The site on this contact-dependent growth inhibition system immunity protein from Lacrimispora poses a mixed chemical problem. Acidic side chains, lysines and exposed loop backbone lie beside hydrophobic patches on helices, so a binder has to cover the greasy parts while replacing the water it strips from the polar ones.

The target sequence is: MDENKTIRVIYKLDYDKSNLNSGLVNWYNHLLDKKVDELDVVDVSKMIRQDILKEVAIDRAIDLFLSNPFDGEMQDGDLLTLLISINSNLIKNRKKCEDLSNAITELESSYLNFDWPDNQSKVLFKENLITFKQNINS

We start from this antibody Fv: VH: EVQLAESGGGLVQPGGSLRLSCAASGFISDILKSHWVRQVTGNGLEWVSTIGLLGSTYYSDSVKGRFTVSRENAKNALFLQINGLRAGDTAVYYCARTFIEGLPLKTLWGRGTLVTVSS VL: DIQMTQSPSSLSASLGDRVTITCRASQTIGYYLNWYQQKPGKAPKLLIYGASNLEIGVPSRFSGSGSGTDFTLTISSLQPEDFATYYCQQDYGYSIWTFGQGTRLEIK

The two are predicted to dock like this:
């Protein structure tokens, strides 16, 4: 893997100069200077929303979920919410699909150990786990 | 299997204009860059233009000011407006699109559309 | 502008021959060199990317080598379907491409 290379080098992308006053352009140009393993939950969430390097973002989001299933852009559990919103055909790595399935099976009971701010968040996370399991098994 | 197809070629008088299109037969995720390349009959390949992921455009010196590359976001359609045509612009025009499929980069080429500039 | 010069311009060879085509860049381009095959009336087909990496579905008799300014495409044992024109192409500028003038490989 090209772990020492930035996204710009790996994907042969130039900085965008079309509108340097644009927040999207400025964010994109900074994104290009990151390595894939430097993409955090905020980065992958925006990449998926903006349809920018979506397969890269999904693959990274899976790694982030396996590391911390309760992670989120704004609130705990948002990463799972993001993952259930994607087309599962875009999850290309079979090994990661197996890892996800195993992690979800463990989480179906262990999610109760997380310090939830309210019962509604806990219930939603459980429902999203069930949805995600169905998505990756279909 | 996804294929690219160019259209809009044809016979045109010197000084005339054409609009070339490139369409995909199916869905392509994560299109990164799109290119136009032309080939005069019996000659080599010549790069013409590129449009980047967020819309920055690049042109060969031979076409700057006359050609405009663009795309339609909703359908991922690619266009090349070719103005001020000269005999030297007579060529087969190919589109090529670079994208991510399963994380490695791939480039897909169209079959070409012929532009003929009559004397 | 980066210029790409191929040698030879044309080549005659027999089935089973080992064939070598060279490409020289006017400045160093690292490993940013691709090789294409084109048959009459068809679009170019990518064979080698990044100087030496074989594209999926391309037979293993094709190989590429080199870096910097000097690059080589090798066909180890020529097959009937290999008679075509070959182009090198730099993408060091990422969005700006330059092709070599081509090498026509013909049956002897």
């Amino acid at each position: 893997m090209d772990e020492n290379k930035t996204i710009r080098v790996i994907y042969k992308l130039d900085y965008d100069k079309s509108n340097l006053n644009s927040g999207l352009v400025n964010w994109y140009n900074h994104l290009l200077d990151k390595k894939v393993d430097e993409l955090d939950v905020v980065d992958v969430s925006k990449m998926i929303r903006q349809d920018i390097l979506k397969e890269v973002a999904i693959d990274r989001a899976i790694d982030l979920f396996l590391s911390n299933p309760f992670d989120g852009e704004m609130q705990d559990g948002d990463l799972l919410t993001l993952l259930i919103s994607i087309n599962s055909n875009l999850i290309k790595n079979r090994k990661k699909c197996e890892d996800l399935s195993n992690a979800i099976t463990e989480l179906e009971s262990s999610y109760l150990n997380f310090d939830w701010p309210d019962n509604q968040s806990k219930v939603l996370f459980k429902e999203n786990l069930i949805t995600f399991k169905q998505n990756i098994n279909s | 299997e996804v294929q690219l197809a160019e259209s809009g070629g044809g016979l045109v008088q010197p000084g005339g204009s054409l609009r070339l299109s490139c369409a995909a037969s199916g869905f392509i995720s994560d299109i990164l860059k799109s290119h136009w390349v032309r080939q005069v009959t019996g000659n080599g390949l010549e790069w013409v233009s590129t449009i980047g992921l967020l819309g920055s455009t690049y042109y060969s010196d031979s076409v700057k000011g006359r050609f405009t590359v663009s795309r339609e976001n909703a359908k991922n359609a690619l266009f090349l407006q070719i103005n001020g045509l000269r005999a030297g612009d007579t060529a087969v025009y190919y589109c090529a699109r670079t994208f991510i499929e399963g994380l490695p980069l791939k480039t897909l080429w169209g079959r070409g559309t012929l532009v003929t500039v009559s004397s | 502008d980066i210029q790409m010069t191929q040698s030879p311009s044309s080549l005659s060879a027999s089935l089973g021959d080992r064939v070598t085509i060279t490409c020289r860049a006017s400045q160093t381009i690292g490993y940013y060199l691709n090789w294409y095959q084109q048959k009459p009336g068809k679009a170019p087909k990518l064979l080698i990317y990044g100087a030496s990496n074989l594209e999926i579905g391309v037979p293993s008799r094709f190989s590429g080598s080199g870096s910097g300014t000097d690059f080589t495409l090798t066909i180890s044992s020529l097959q009937p379907e290999d008679f075509a024109t070959y182009y090198c192409q730099q993408d060091y500028g990422y969005s700006i491409w330059t092709f070599g003038q081509g090498t026509r490989l013909e049956i002897k």

All structures and effects on binding here are computed, and none has been tested at the bench. Binder residues carry H: or L: for the heavy or light chain, numbered sequentially along each, and target residues have no prefix. Each variant is made from the baseline, meaning the best design so far, and compared with it.

We begin with H:p.Leu53Ile/L:p.Ser95Ala. In CDR-H2, H:Leu53 rests against Tyr28, while L:Ser95 in CDR-L3 hydrogen-bonds to Asp14 through both backbone and side chain. The pair is worth a look, because it is predicted to impair binding severely. No reliable pose emerges, so there are no new contacts to inspect. Alanine lacks the hydroxyl that Asp14 engages, and isoleucine branches closer to the backbone; either could be responsible.

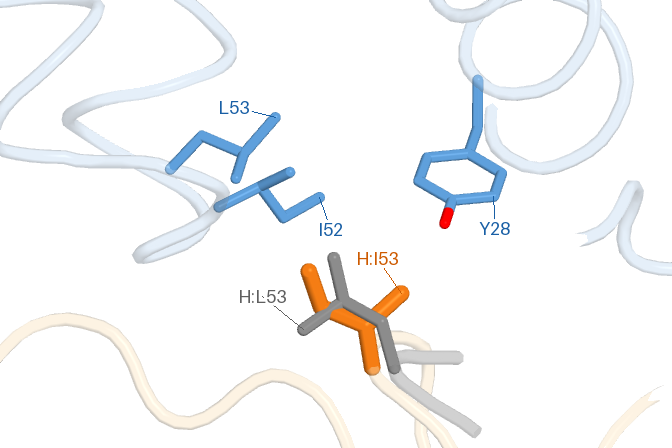
H:p.Leu53Ile is shown with Tyr28, Ile52 and Leu53, with the old side chain gray, the new one orange and target residues blue. The close-ups each come from a single predicted structure, whose polar contacts are dashed; the description keeps to bonds found in a majority of the models.

In H:p.Leu32Asn/H:p.Gly102Arg, the original CDR-H1 leucine lies against Tyr11, and the CDR-H3 glycine bonds to Glu55 through its backbone. Note that predicted affinity falls sharply, and the complex cannot be placed with confidence. Arginine near a glutamate looks attractive, but the loop may need glycine's small size or conformational freedom, and asparagine is probably a poorer partner for the aromatic ring.

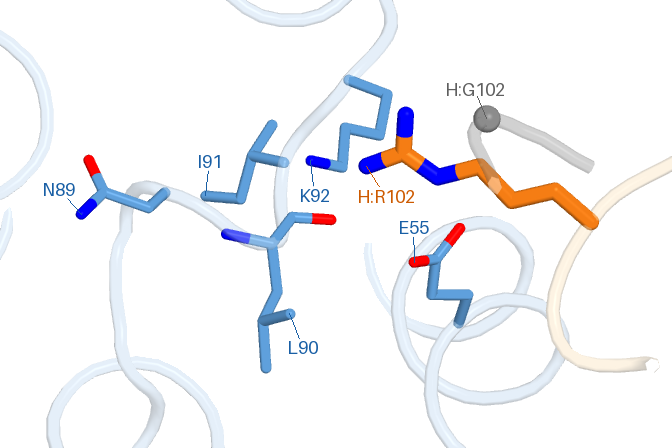
H:p.Gly102Arg is laid onto the baseline pose near Glu55, Leu90 and Lys92.

Next, H:p.Tyr58Asn/H:p.Leu105Phe replaces a CDR-H2 tyrosine that grazes Asp14 and Tyr15, and a CDR-H3 leucine seated on Tyr11. Bearing these swaps, the binder is expected to bind much less strongly. Its pose is uncertain, so I can only suggest that phenylalanine crowds Tyr11 or that position 58 misses its ring.

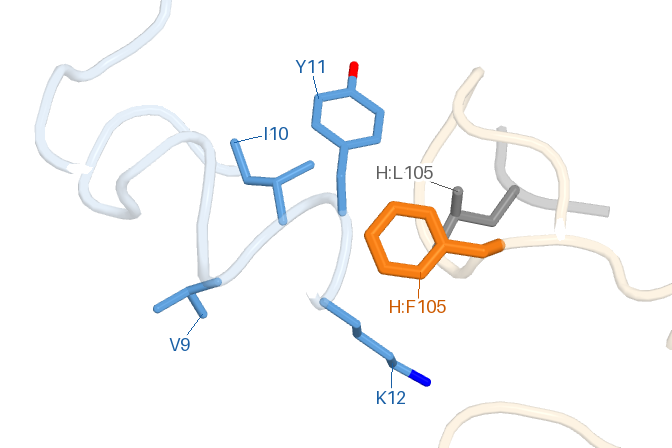
H:p.Leu105Phe is overlaid on the baseline pose beside Val9, Ile10, Tyr11 and Lys12.

H:p.Ser56Pro/L:p.Asp91Glu concerns polar contacts. H:Ser56 in CDR-H2 hydrogen-bonds to Asp16 and the backbone of Lys17, and L:Asp91 in CDR-L3 forms a salt bridge with Lys12. This variant deserves attention because it greatly impairs modelled binding, leaving no trustworthy pose. Proline has neither a hydroxyl nor an amide hydrogen to offer Asp16, which is a plausible cause. Glutamate keeps the charge, though its extra length could misalign the bridge.

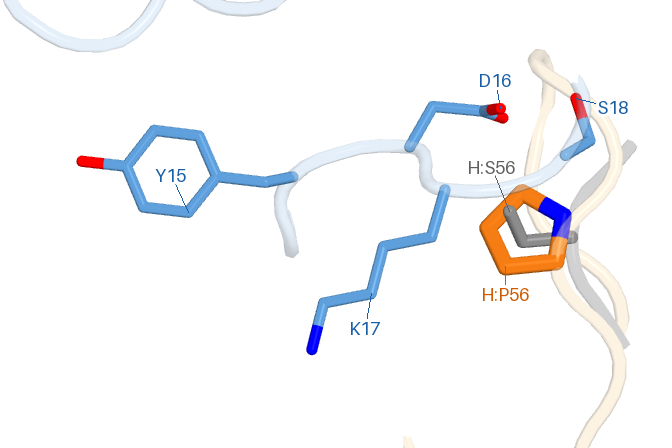
H:p.Ser56Pro is superimposed on the baseline pose with Tyr15, Asp16, Lys17 and Ser18.

With H:p.Leu54Glu/L:p.Tyr32Arg we change a CDR-H2 leucine nestled among Asp16, Val25, Tyr28 and Ile52, and a CDR-L1 tyrosine lying against Lys12. The point to note is a large loss of predicted affinity. There is no dependable structure, but both swaps invite repulsion: a carboxylate enters a mostly hydrophobic patch beside Asp16, and a positive charge approaches Lys12.

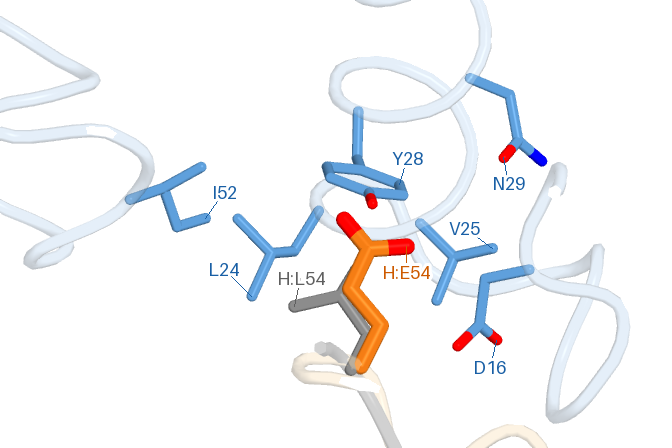
H:p.Leu54Glu is set on the baseline pose among Asp16, Val25, Tyr28 and Ile52.

H:p.Leu32Phe/H:p.Leu103Gly alters leucines around Tyr11, which H:Leu32 leans on and H:Leu103, in CDR-H3, only brushes. So substituted, the binder is predicted to hold the target far less strongly, and its placement is unresolved. Both asparagine and phenylalanine at position 32 accompany large losses, which may mean that leucine's size and greasiness suit it, but neither swap is tested alone. Glycine could also loosen CDR-H3.

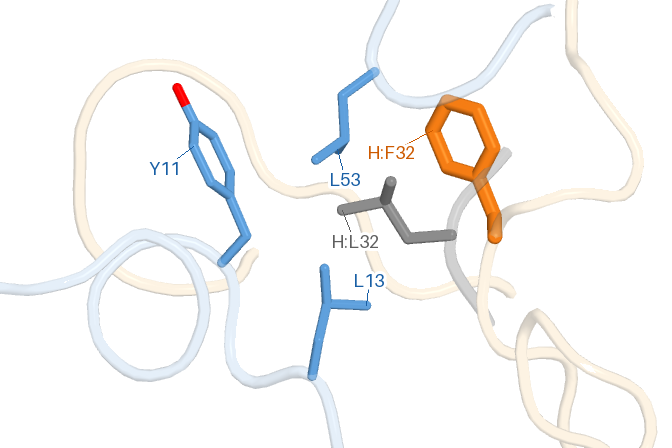
H:p.Leu32Phe is laid onto the baseline pose next to Tyr11, Leu13 and Leu53.

H:p.Leu54Asn/L:p.Asn34Leu returns to the leucine on Val25 and Tyr28, together with a CDR-L1 asparagine that has no steady target contact. Note here that computed affinity is much weaker, again without a credible pose. Asparagine is neutral, so lost hydrophobic packing is a likelier common thread with the glutamate variant than charge alone. The light-chain swap might also act indirectly, within the Fv.

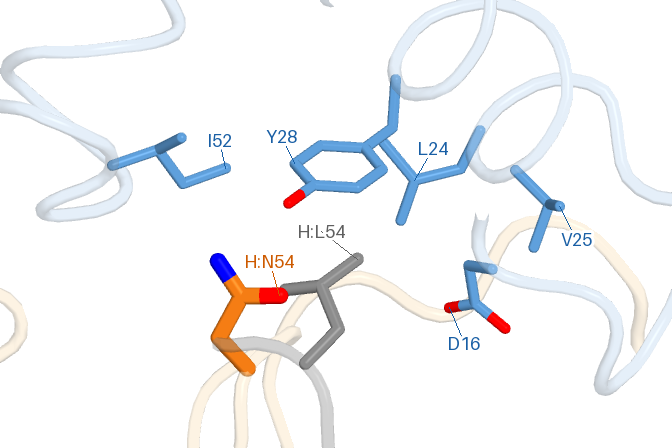
H:p.Leu54Asn appears with Asp16, Leu24, Val25, Tyr28 and Ile52.

Now take H:p.Asp30Glu/H:p.Tyr58Thr. H:Asp30 in CDR-H1 hydrogen-bonds to the backbone of Leu53, Lys54 and Glu55, despite the nearby negative charges of Asp51 and Glu55; H:Tyr58 skims Asp14 and Tyr15. The combination merits a look, because it is expected to impair binding greatly. H:Glu30 avoids the close like charges but loses the bond to Glu55 and the packing on Lys54. H:Thr58 makes no steady contact, and H:Ser56 lets go of Lys17. Probably the longer acid fits that backbone less well, though the missing ring may matter too.

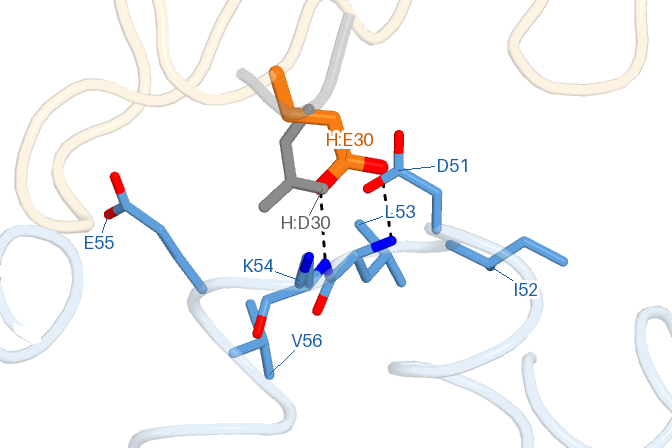
H:p.Asp30Glu is shown along the target stretch from Asp51 to Val56.

H:p.Tyr58Trp/H:p.Glu101Asp changes the same tyrosine and a CDR-H3 glutamate in marginal contact with Glu55. Bearing these swaps, the binder is predicted to bind more strongly, and both pass into the baseline. H:Trp58 packs against Asp14, while H:Asp101 forms a salt bridge with Lys92 despite sitting close to Glu55. The larger ring seems to reach surface that tyrosine hardly does, consistent with the losses seen with smaller residues. The new bridge could equally explain the gain.

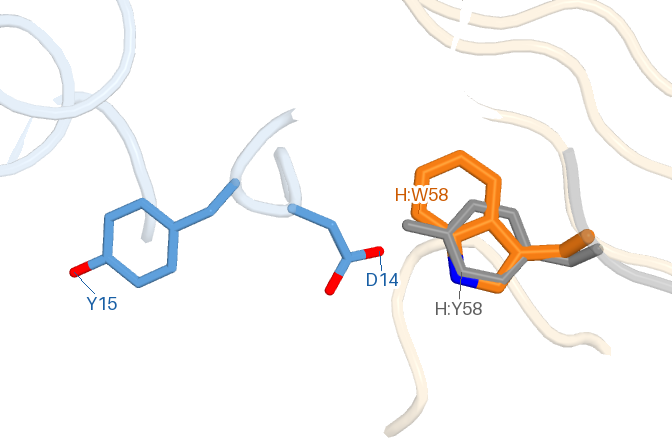
H:p.Tyr58Trp is shown beside Asp14 and Tyr15.

On this baseline comes H:p.Asp30Tyr/H:p.Leu103Phe. Here H:Asp30 bonds to the backbone of Lys54 and Glu55, and H:Leu103 now lies against Glu55, Val56 and Asp59. The variant is instructive because it impairs predicted binding. H:Tyr30 still touches Lys54 and Glu55 but makes no hydrogen bonds to them, H:Phe103 shifts to Met1 and Tyr11, and packing of H:Leu32 on Leu13 and H:Ile100 on Glu55 disappears. Aromatic bulk apparently does not repay the specific contacts it displaces.

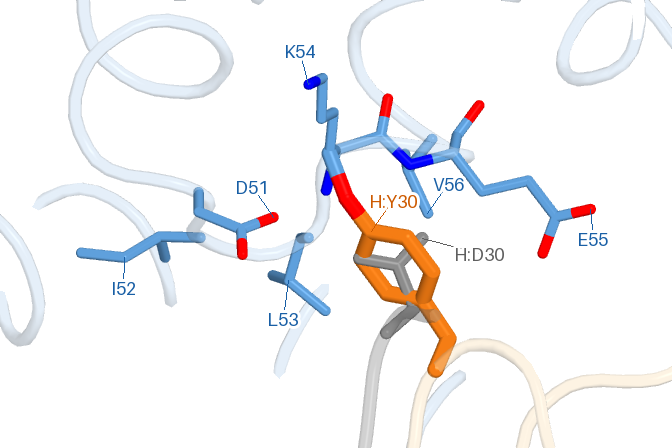
H:p.Asp30Tyr is drawn with Asp51, Leu53, Lys54 and Glu55.

H:p.Thr98Glu/H:p.Pro104Lys involves CDR-H3 residues with no steady hold on the target. Note that modelled affinity improves, and this variant becomes the baseline. Both new residues merely brush Tyr11, so their own contacts do not explain the result. Elsewhere, the H:Leu103 backbone gains a hydrogen bond to Tyr11 and H:Asp30 regains its bond to the Leu53 backbone, while H:Leu54 leaves Ile52. The loop may settle differently, through either swap or both.

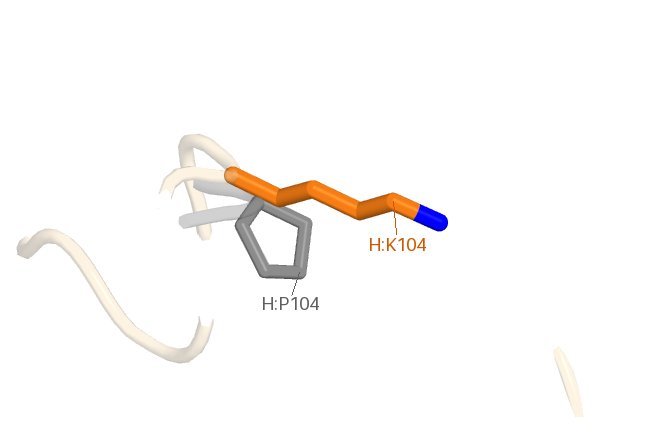
H:p.Pro104Lys is shown with no target residue near enough to draw.

In H:p.Leu54Phe/H:p.Leu103Gly, the first leucine contacts Asp16, Leu24, Val25 and Tyr28, and the second Met1, Glu55, Val56 and Asp59. With these substitutions, the binder is expected to bind less strongly. H:Phe54 picks up Ile52 but loses Val25 and a backbone bond to Ser18, and neighbouring H:Gly55 and H:Ser56 also shed hydrogen bonds. H:Gly103 keeps the backbone bonds to Tyr11 and Glu55 but none of the packing. I suspect that the ring nudges CDR-H2 out of position while glycine leaves surface uncovered.

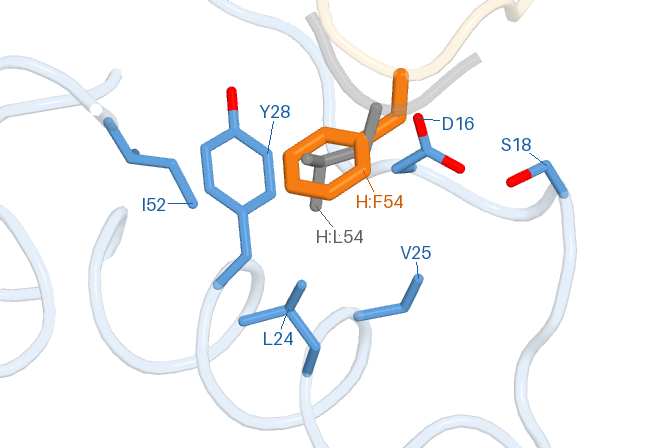
H:p.Leu54Phe is shown among Asp16, Ser18, Leu24, Val25, Tyr28 and Ile52.

H:p.Ser56Asn/H:p.Leu103Arg replaces the serine bonded to Asp16 and the backbone of Lys17 and Ser18, along with the leucine on Val56 and its neighbours. It is worth examining because it weakens computed binding. H:Arg103 makes a salt bridge with Asp59 and touches Val36, but gives up Met1, Glu55 and Val56. H:Asn56 has only glancing contacts, and adjacent backbone bonds go too. The bridge seemingly cannot offset the loss of a network that fits a small hydroxyl side chain.

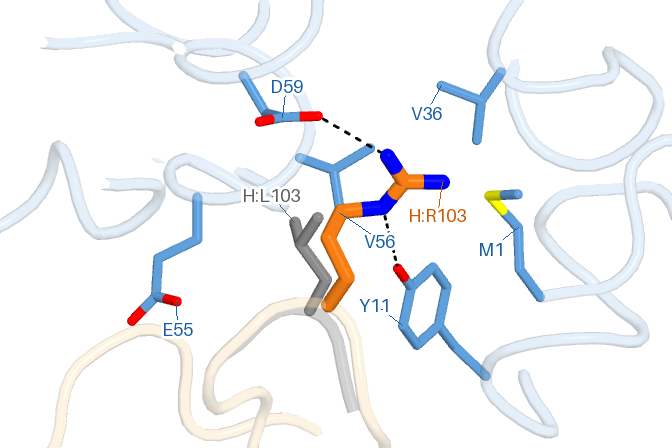
H:p.Leu103Arg appears with Met1, Tyr11, Val36, Glu55, Val56 and Asp59.

H:p.Asp30Leu/L:p.Gly93Tyr changes the aspartate on the Leu53 to Glu55 backbone and a CDR-L3 glycine just touching Asp14. Note that predicted affinity drops. H:Leu30 scarcely reaches Glu55, L:Tyr93 engages Asp14 no better than glycine, and L:Tyr94 comes off Leu13. As with the other swaps at position 30, the backbone hydrogen bonds appear to be worth more than relief from charge repulsion.

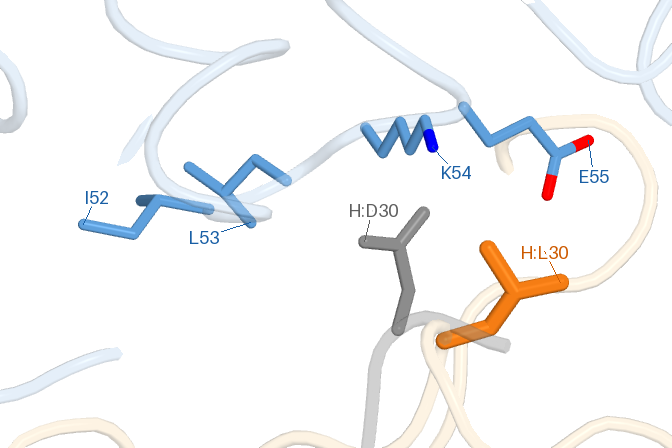
H:p.Asp30Leu is shown beside Ile52, Leu53, Lys54 and Glu55.

The best design overall carries H:p.Tyr58Trp/H:p.Thr98Glu/H:p.Glu101Asp/H:p.Pro104Lys and is predicted to bind far better than the start: VH: EVQLAESGGGLVQPGGSLRLSCAASGFISDILKSHWVRQVTGNGLEWVSTIGLLGSTWYSDSVKGRFTVSRENAKNALFLQINGLRAGDTAVYYCAREFIDGLKLKTLWGRGTLVTVSS VL: DIQMTQSPSSLSASLGDRVTITCRASQTIGYYLNWYQQKPGKAPKLLIYGASNLEIGVPSRFSGSGSGTDFTLTISSLQPEDFATYYCQQDYGYSIWTFGQGTRLEIK

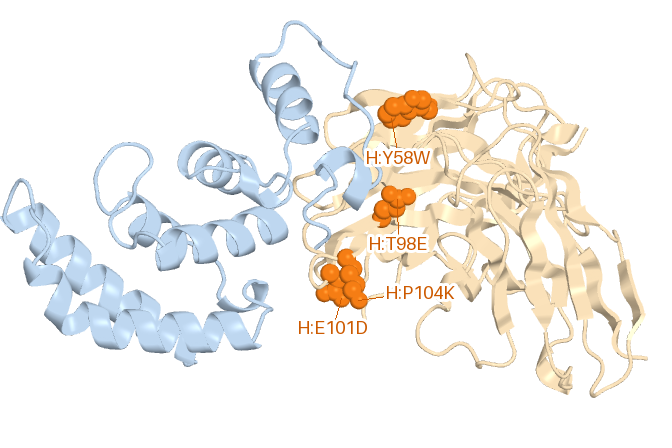
The whole final complex shows the target in pale blue and the binder in pale orange, with side chains that differ from the start as orange spheres.

Because every swap comes with a partner, preferences at single positions remain inferences. The predictions favor short polar side chains along the target's loops: H:Asp30 on the Leu53 to Glu55 backbone, H:Ser56 at Asp16, L:Asp91 at Lys12 and L:Ser95 at Asp14. For packing they favor leucines, notably H:Leu54 on Val25 and Tyr28 and H:Leu103 on Val56, supported by H:Leu32 and H:Leu105. Aromatic rings at H:Trp58, L:Tyr32 and L:Tyr94 cover Lys12 to Asp14. In CDR-H3 they favor H:Asp101 facing Lys92, a retained H:Gly102, and H:Glu98 together with H:Lys104, which probably act indirectly. They argue against making the packing leucines polar, aromatic or glycine, and against trading a fitted hydrogen-bond network for extra bulk or an apparently better charge match.